# Antibody Fv substitutions against a PadR family transcriptional regulator

The target is a PadR family transcriptional regulator: MWERKFFLGFIRIHLLYHADKGEIYGVEMMEELRRHGYAISPGTLYPILHSLERDGYLVSNSKNVHGKVRRYYRITRRGEQILKEARKKIRELIDEVME

Starting Fv (heavy chain H: and light chain L:, each numbered sequentially): VH: EVQLVESGGGLVQPGGSLRLSCAASGFTFEDFPMNWVRQAPGKGLEWVGEIATILLLGTTHYAESVKGRFTISRDDSKNSLYLQMNSLKTEDTAVYYCARLVASKIEGESDDLNMDPWGQGTTVTVSS VL: DIVMTQTPLSLSVTPGQPASISCKSSQSLLKAYGRTFLNWVLQKPGQSPQRLIYEASKRDSGVPDRFSGSGSGTDFTLKISRVEAEDVGVYYCMQLDELITFGQGTKLEIK

In silico complex, binder last:
Amino acid sequence: MWERKFFLGFIRIHLLYHADKGEIYGVEMMEELRRHGYAISPGTLYPILHSLERDGYLVSNSKNVHGKVRRYYRITRRGEQILKEARKKIRELIDEVME
Amino acid sequence: EVQLVESGGGLVQPGGSLRLSCAASGFTFEDFPMNWVRQAPGKGLEWVGEIATILLLGTTHYAESVKGRFTISRDDSKNSLYLQMNSLKTEDTAVYYCARLVASKIEGESDDLNMDPWGQGTTVTVSS
Amino acid sequence: DIVMTQTPLSLSVTPGQPASISCKSSQSLLKAYGRTFLNWVLQKPGQSPQRLIYEASKRDSGVPDRFSGSGSGTDFTLKISRVEAEDVGVYYCMQLDELITFGQGTKLEIK
């Protein structure tokens, strides 16, 4: 129960981190998260992306590239501020727990 | 019915402290970022701060005018939002509102942000 | 922080005449994909603020078409083509791009 909430929160911070570096899309993020040992389904990932956009942390646009339509996401200034504060909280936790 | 009700306002001397509460009902409180906004007598609206959901670590942000003096917290089990105000100044005199951050869906478009609902407000007066 | 500056701070308008309110941000609000997190809200006496315009130019549901928003980047305008008695109150621009800030407000009154 709490493990799932922690996992979903962790994924959000990861998505914001990558969206801060440039455009992202769902398939790319599933592959990136798999590299870190997270098997995440489209049914879990896309609601998270929608939630981040709903709360104003991401904006999106659909692009047609070579006959494929993909939804790309970019971080907003609101998203940058949330990511900055989340990093601060994570750093404080690391400093306490890793002593 | 979606409602927010503020309480805890009153008269306080400069340098004092006060804690405001906001009781939420009619929606799943834990799913929404929450805000405090204030309105000084005869003045406009001023954003005070926000608190994110637990899935974004309950991160907070504050207006420069209150940073370091005010603390926003939430208790999702009690559907409650709090504002702890310390080192109060006369310029903090205002009606304080809590408000829910919500996106309104427009068919065929991305969600857009709004604050809805707002509470009725609670009055804080800081004077000697 | 982004500062929002409104002009004028008050208007007194004869019913049926137009009104125009300017809002200027200290930083560009234009974001990726042409998104602009700028809203116009109206606070009627004794009521909570109500959104009129979102994304600088889009009318909210149920808002009369006499209200229109325009502008981009740093300069935004709210226009009321024909002011009616029900339009009295204080109008705010607000940005939700970097944290949240409001303009000072423009009080609209009927002559």

All structures and binding outcomes here are computed predictions, not measurements.

## Trial 1: L:Ala32

With valine in place of L:Ala32, predicted binding is judged about equal to that of the starting design, which remains the baseline. Alanine rests against target Arg74, whereas valine meets target Val59, and L:Leu30 picks up target Arg77. The larger side chain appears to trade one small contact for another.

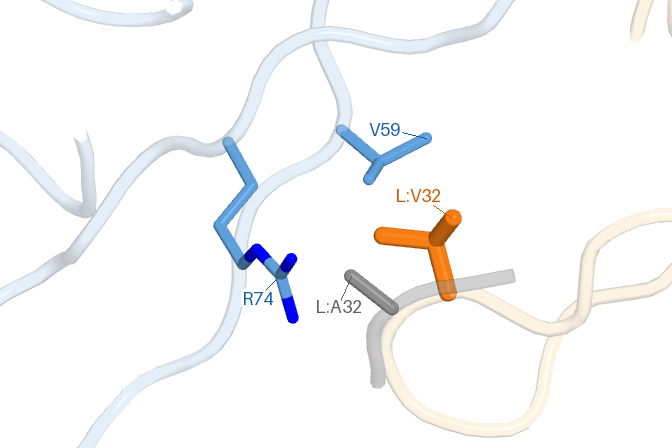
Valine in place of L:Ala32, with the old side chain in gray, the new one in orange, and target Val59 and Arg74 in blue. Each close-up shows one of several predicted models, with close polar atoms joined by dashes; the text counts only contacts that most of the models share.

## Trial 2: L:Leu96

With aspartate in place of L:Leu96, the modelled complex weakens greatly. Leucine only grazes target Arg78, and the variant cannot be placed reliably, so the contacts do not explain the loss. An acid might seem a good partner for arginine, but this position may need an uncharged side chain to support CDR-L3.

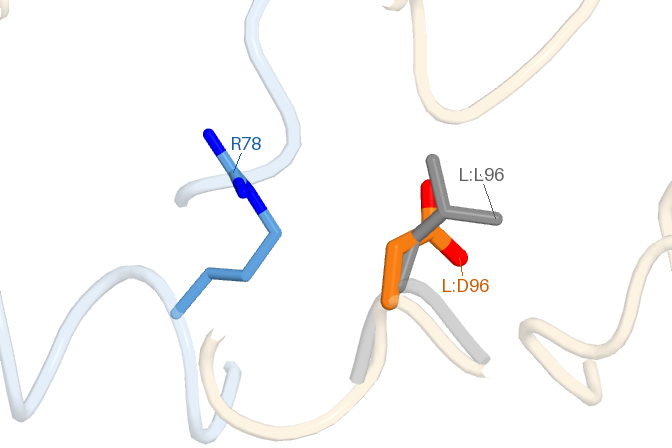
Aspartate in place of L:Leu96, overlaid on the earlier pose beside target Arg78.

## Trial 3: L:Tyr33

The variant with leucine in place of L:Tyr33 behaves as a severely compromised binder in the model. Tyrosine hydrogen-bonds to target Glu23 and lies across the target's strand residues Val59, Ser60, Asn61, Tyr72 and Arg74. No dependable binding geometry emerges with leucine, probably because it offers neither the flat ring nor the hydroxyl.

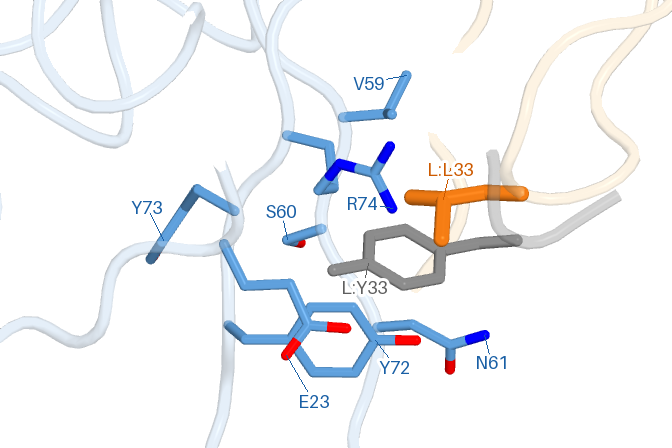
Leucine in place of L:Tyr33, near target Glu23, Val59, Asn61 and Arg74.

## Trial 4: H:Leu57

The variant with aspartate in place of H:Leu57 is expected to bind far less avidly than the baseline. This CDR-H2 leucine nestles among the target's helical residues Ile13, Ala86, Lys89 and Ile90. The variant's placement is uncertain, but burying a carboxylate in this mostly nonpolar pocket would likely cost more than the nearby lysine could repay.

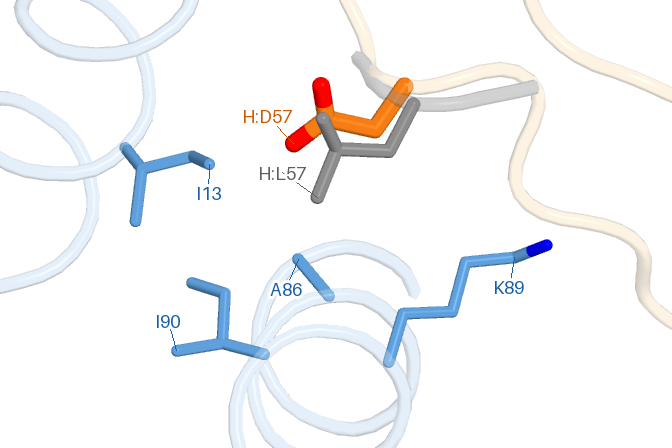
Aspartate in place of H:Leu57, overlaid on the earlier pose among target Ile13, Ala86, Lys89 and Ile90.

## Trial 5: H:Leu55, H:Ala103 and L:Lys31

If glutamine is introduced in place of H:Leu55, leucine in place of H:Ala103 and phenylalanine in place of L:Lys31, predicted binding improves. This variant becomes the baseline.

L:Lys31 holds a positive charge close to target Arg77. Phenylalanine removes that charge and settles against target Val59, Ile75, Thr76 and Arg77. H:Gln55 gives up leucine's contact with target Lys5 but stays against target Arg12 and adds a hydrogen bond to it. H:Leu103 touches target Gly56, whereas alanine touches target Arg54. Elsewhere, H:Phe32 gains target Arg54 and H:Ile106 gains target His50 and Glu53, while H:Leu113 leaves target Gly56. Relief of charge repulsion is a plausible contributor, but no substitution can be credited alone.

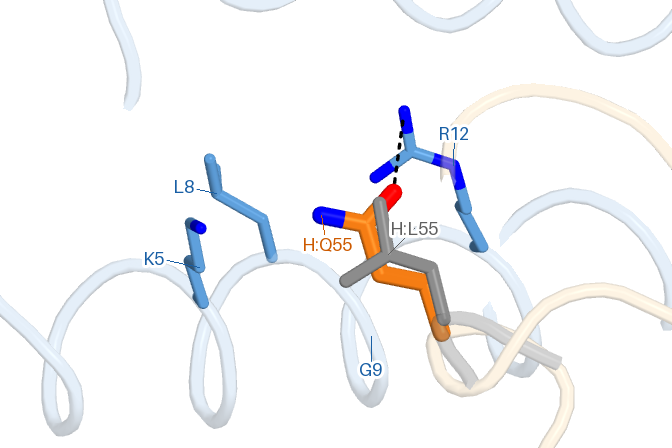
Glutamine in place of H:Leu55, beside target Lys5, Leu8, Gly9 and Arg12.

## Trial 6: H:Leu57, L:Ser28 and L:Arg35

On this prediction, tyrosine in place of each of H:Leu57, L:Ser28 and L:Arg35 would make binding much weaker. The model finds no trustworthy pose. In the baseline, L:Ser28 only brushes target Arg77, but H:Leu57 fills the helical pocket and L:Arg35 forms a salt bridge with target Glu53. Crowding the pocket and losing the bridge are both possible causes, and this trial cannot separate them.

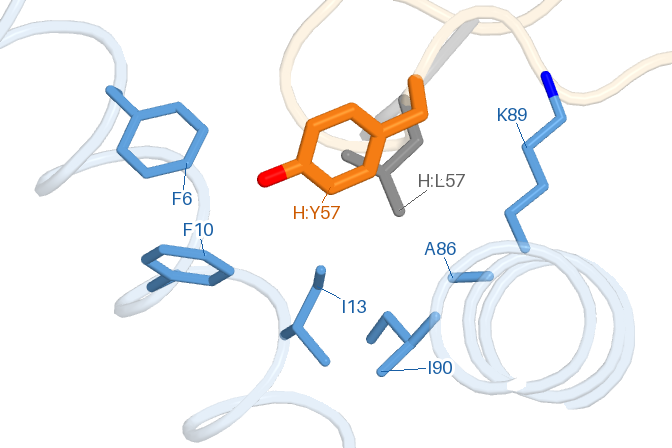
Tyrosine in place of H:Leu57, overlaid on the earlier pose near target Phe6, Phe10, Ile13 and Ile90.

## Trial 7: H:Leu103, L:Phe31 and L:Tyr33

With alanine in place of H:Leu103, lysine in place of L:Phe31 and glutamate in place of L:Tyr33, computed binding is judged far worse than the baseline's. No reliable complex results. The first two substitutions reverse part of trial 5, removing the leucine at target Gly56 and restoring a positive charge near target Arg77. The third takes the ring off the strands and would put an acid near target Glu23. Any of these may contribute.

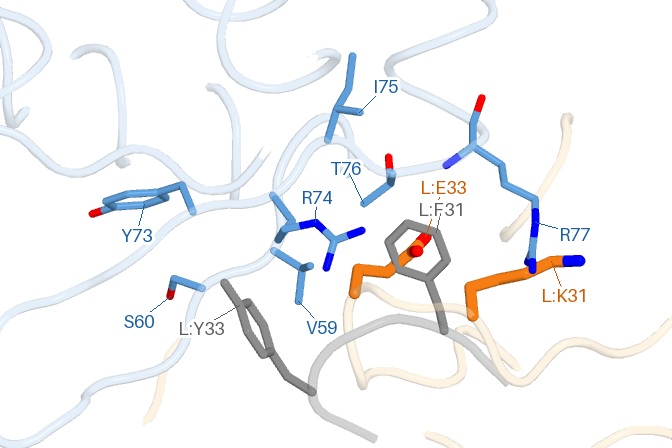
Glutamate in place of L:Tyr33 and lysine in place of L:Phe31, overlaid on the earlier pose near target Val59, Arg74 and Arg77.

## Trial 8: H:Glu30, H:Gln55 and L:Ala32

With aspartate in place of H:Glu30, phenylalanine in place of H:Gln55 and lysine in place of L:Ala32, the predicted complex weakens sharply. Its geometry is unresolved, leaving only the old contacts as a guide. Aspartate may be too short to keep the salt bridge to target Lys5, phenylalanine cannot make glutamine's hydrogen bond to target Arg12, and lysine would bring a like charge up to target Arg74.

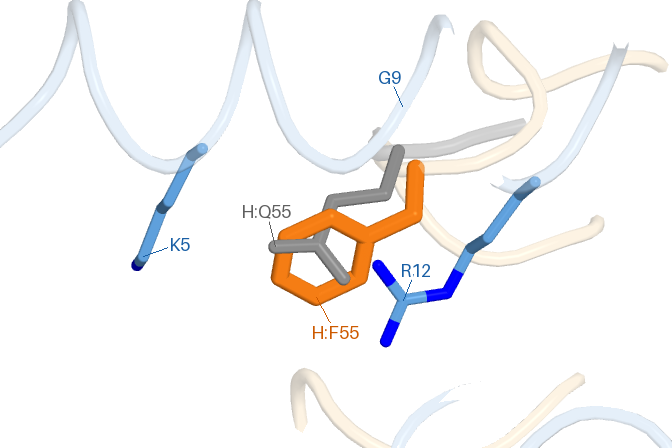
Phenylalanine in place of H:Gln55, with target Lys5, Gly9 and Arg12.

## Trial 9: H:Gln55

The variant with only phenylalanine in place of H:Gln55 behaves as an improved binder in the model and becomes the baseline. The hydrogen bond to target Arg12 goes, but the ring lies along target Lys5, Leu8, Gly9 and Arg12. Glycine probably leaves a hollow on this helix face that a ring covers well. The loss in trial 8 therefore seems to involve one or both of its other substitutions.

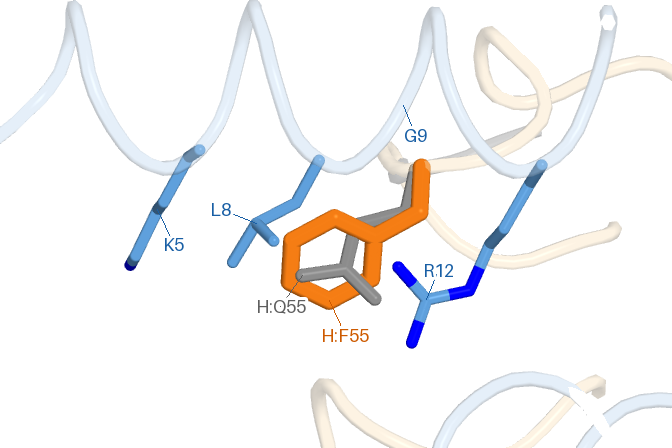
Phenylalanine in place of H:Gln55, with target Lys5, Leu8, Gly9 and Arg12.

## Trial 10: H:Pro33

The variant with alanine in place of H:Pro33 is expected to bind less avidly than the baseline. Proline sits against target Asp55, while alanine only skims target Asp55 and Tyr57. Hydrogen bonds from the backbones of H:Gly58 to target Lys89 and L:Leu99 to target Gln81 also disappear, although L:Arg35 gains one to the backbone of target Ser60. Proline's rigid ring may help set how the Fv sits.

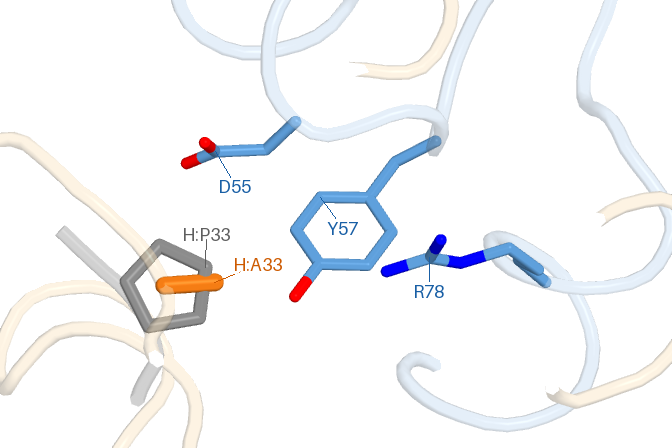
Alanine in place of H:Pro33, near target Asp55, Tyr57 and Arg78.

## Trial 11: H:Leu57

If tryptophan is introduced in place of H:Leu57, the predicted verdict is a large impairment. Tryptophan keeps target Ile13 and Ile90 and reaches target Phe6, Gly9 and Phe10, but it leaves target Ala86 and Lys89 and loses the backbone hydrogen bond to that lysine. H:Phe55 also loses target Leu8, and H:Leu56 trades target Ile82 for Arg12. The indole seems too large to sit as leucine does without disturbing the loop, which is consistent with trial 6.

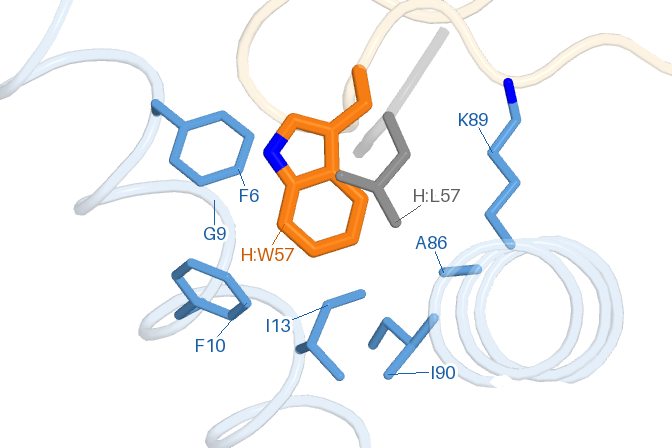
Tryptophan in place of H:Leu57, among target Phe6, Phe10, Ile13, Ala86, Lys89 and Ile90.

## Trial 12: L:Tyr33

On this prediction, threonine in place of L:Tyr33 would make binding far weaker. Threonine retains only target Val59, giving up the hydrogen bond to target Glu23 and the contacts with target Ser60, Asn61 and Arg74. Together with trial 3, this suggests that neither a short hydroxyl-bearing side chain nor an aliphatic one matches tyrosine's reach and flat surface.

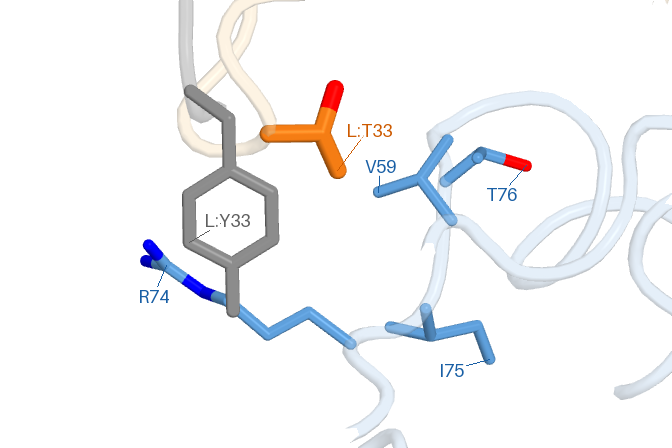
Threonine in place of L:Tyr33, with the old binder overlaid on the new pose near target Val59, Arg74, Ile75 and Thr76.

## Trial 13: H:Asp31, H:Leu56 and H:Ser104

With serine in place of H:Asp31, phenylalanine in place of H:Leu56 and glycine in place of H:Ser104, modelled binding is judged worse than the baseline's. H:Ser31 preserves the backbone hydrogen bond to target Arg54, while H:Gly104 loses a marginal contact with it. H:Phe56 keeps target Tyr57 and Ile82 and adds target Arg12, Ile13, Leu16 and Leu52, but H:Leu57 loses target Ile13. The ring may compete with its neighbour, or glycine may loosen CDR-H3; the cause is not isolated.

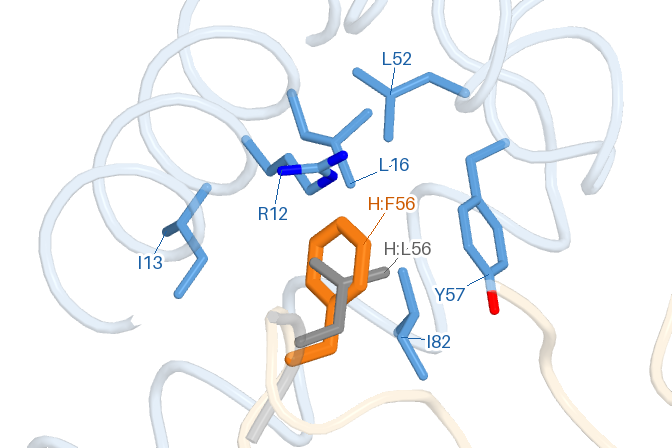
Phenylalanine in place of H:Leu56, among target Arg12, Ile13, Leu16, Leu52, Tyr57 and Ile82.

## Trial 14: L:Phe31

With tyrosine in place of L:Phe31, the predicted complex stays about as stable as before, and the baseline keeps phenylalanine. Tyrosine adds a hydrogen bond to the backbone of target Ile75 and stays against target Thr76 and Arg77, but loses target Val59. The gain and loss may cancel.

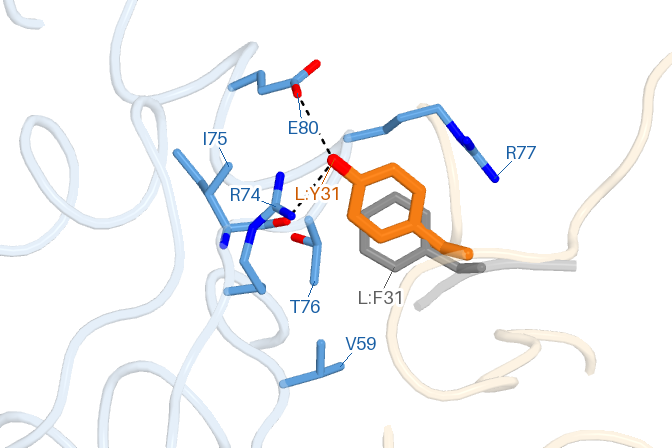
Tyrosine in place of L:Phe31, near target Val59, Ile75, Thr76 and Arg77.

## Trial 15: H:Glu109

The variant with threonine in place of H:Glu109 behaves in the model as a binder roughly equivalent to the baseline and is not carried forward. Glutamate touches and hydrogen-bonds to target His50, whereas threonine makes no consistent target contact. That bond apparently adds little, as is common where water can replace a polar partner.

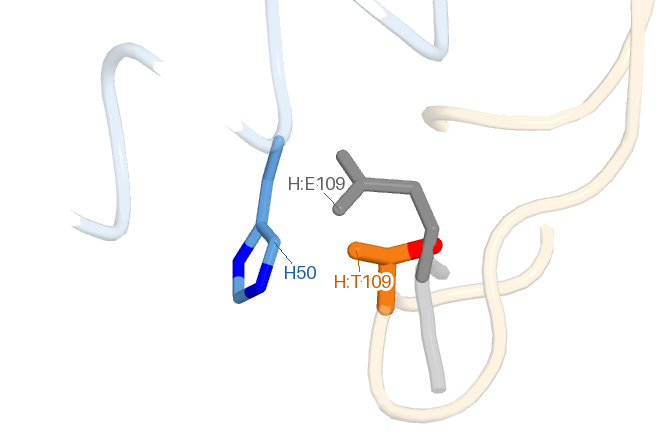
Threonine in place of H:Glu109, beside target His50.

## Trial 16: L:Leu96

The variant with tyrosine in place of L:Leu96 is expected to bind more avidly than the baseline and replaces it. Both side chains make only glancing contact with target Arg78, so direct contacts do not explain the gain. L:Arg35 adds a hydrogen bond to the backbone of target Ser60, while H:Leu103 leaves target Gly56, and L:Leu30 and L:Phe31 lose contacts with target Arg77. Given trial 2, a bulky uncharged residue here may help position the surrounding loops.

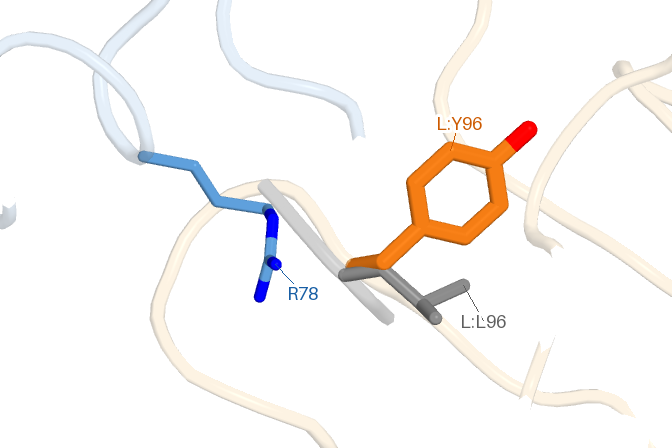
Tyrosine in place of L:Leu96, beside target Arg78.

## Final design

The best design overall is the variant from trial 16: VH: EVQLVESGGGLVQPGGSLRLSCAASGFTFEDFPMNWVRQAPGKGLEWVGEIATIFLLGTTHYAESVKGRFTISRDDSKNSLYLQMNSLKTEDTAVYYCARLVLSKIEGESDDLNMDPWGQGTTVTVSS VL: DIVMTQTPLSLSVTPGQPASISCKSSQSLLFAYGRTFLNWVLQKPGQSPQRLIYEASKRDSGVPDRFSGSGSGTDFTLKISRVEAEDVGVYYCMQYDELITFGQGTKLEIK

It carries H:Phe55, H:Leu103, L:Phe31 and L:Tyr96. Its interface is modelled with confidence, and its predicted binding is far better than the starting design's.

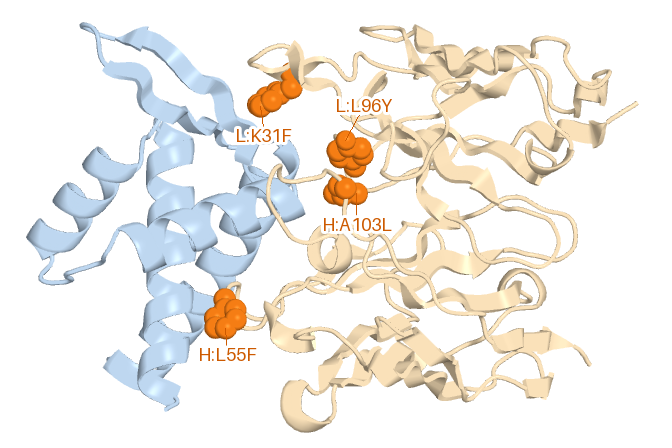
The whole final complex, with the target in pale blue, the binder in pale orange and the side chains that differ from the start as orange spheres.

## What this target wants from a binder

On the target's helices, the predictions favor nonpolar CDR-H2 side chains sized to their sites: H:Phe55 over target Gly9, and H:Leu57 in the pocket lined by target Ile13, Ala86 and Ile90. On the strands, they favor aromatic CDR-L1 residues, with L:Tyr33 reaching target Glu23 and either phenylalanine or tyrosine at L:31. They also prefer proline at H:33 and tyrosine at L:96, perhaps for loop support.

Complementary charges complete the modelled interface. H:Glu30 pairs with target Lys5, H:Glu50 with target Arg78, L:Arg35 with target Glu53, and L:Asp97 and L:Glu98 with target Arg77, although none of these pairs is tested alone.

The predictions disfavor aspartate at H:57 or L:96, an oversized ring at H:57, and loss of the ring at L:33. Less certainly, they disfavor lysine beside target Arg74 or Arg77. Reaching more target residues does not by itself improve predicted binding, particularly when a neighbouring residue loses its own contacts.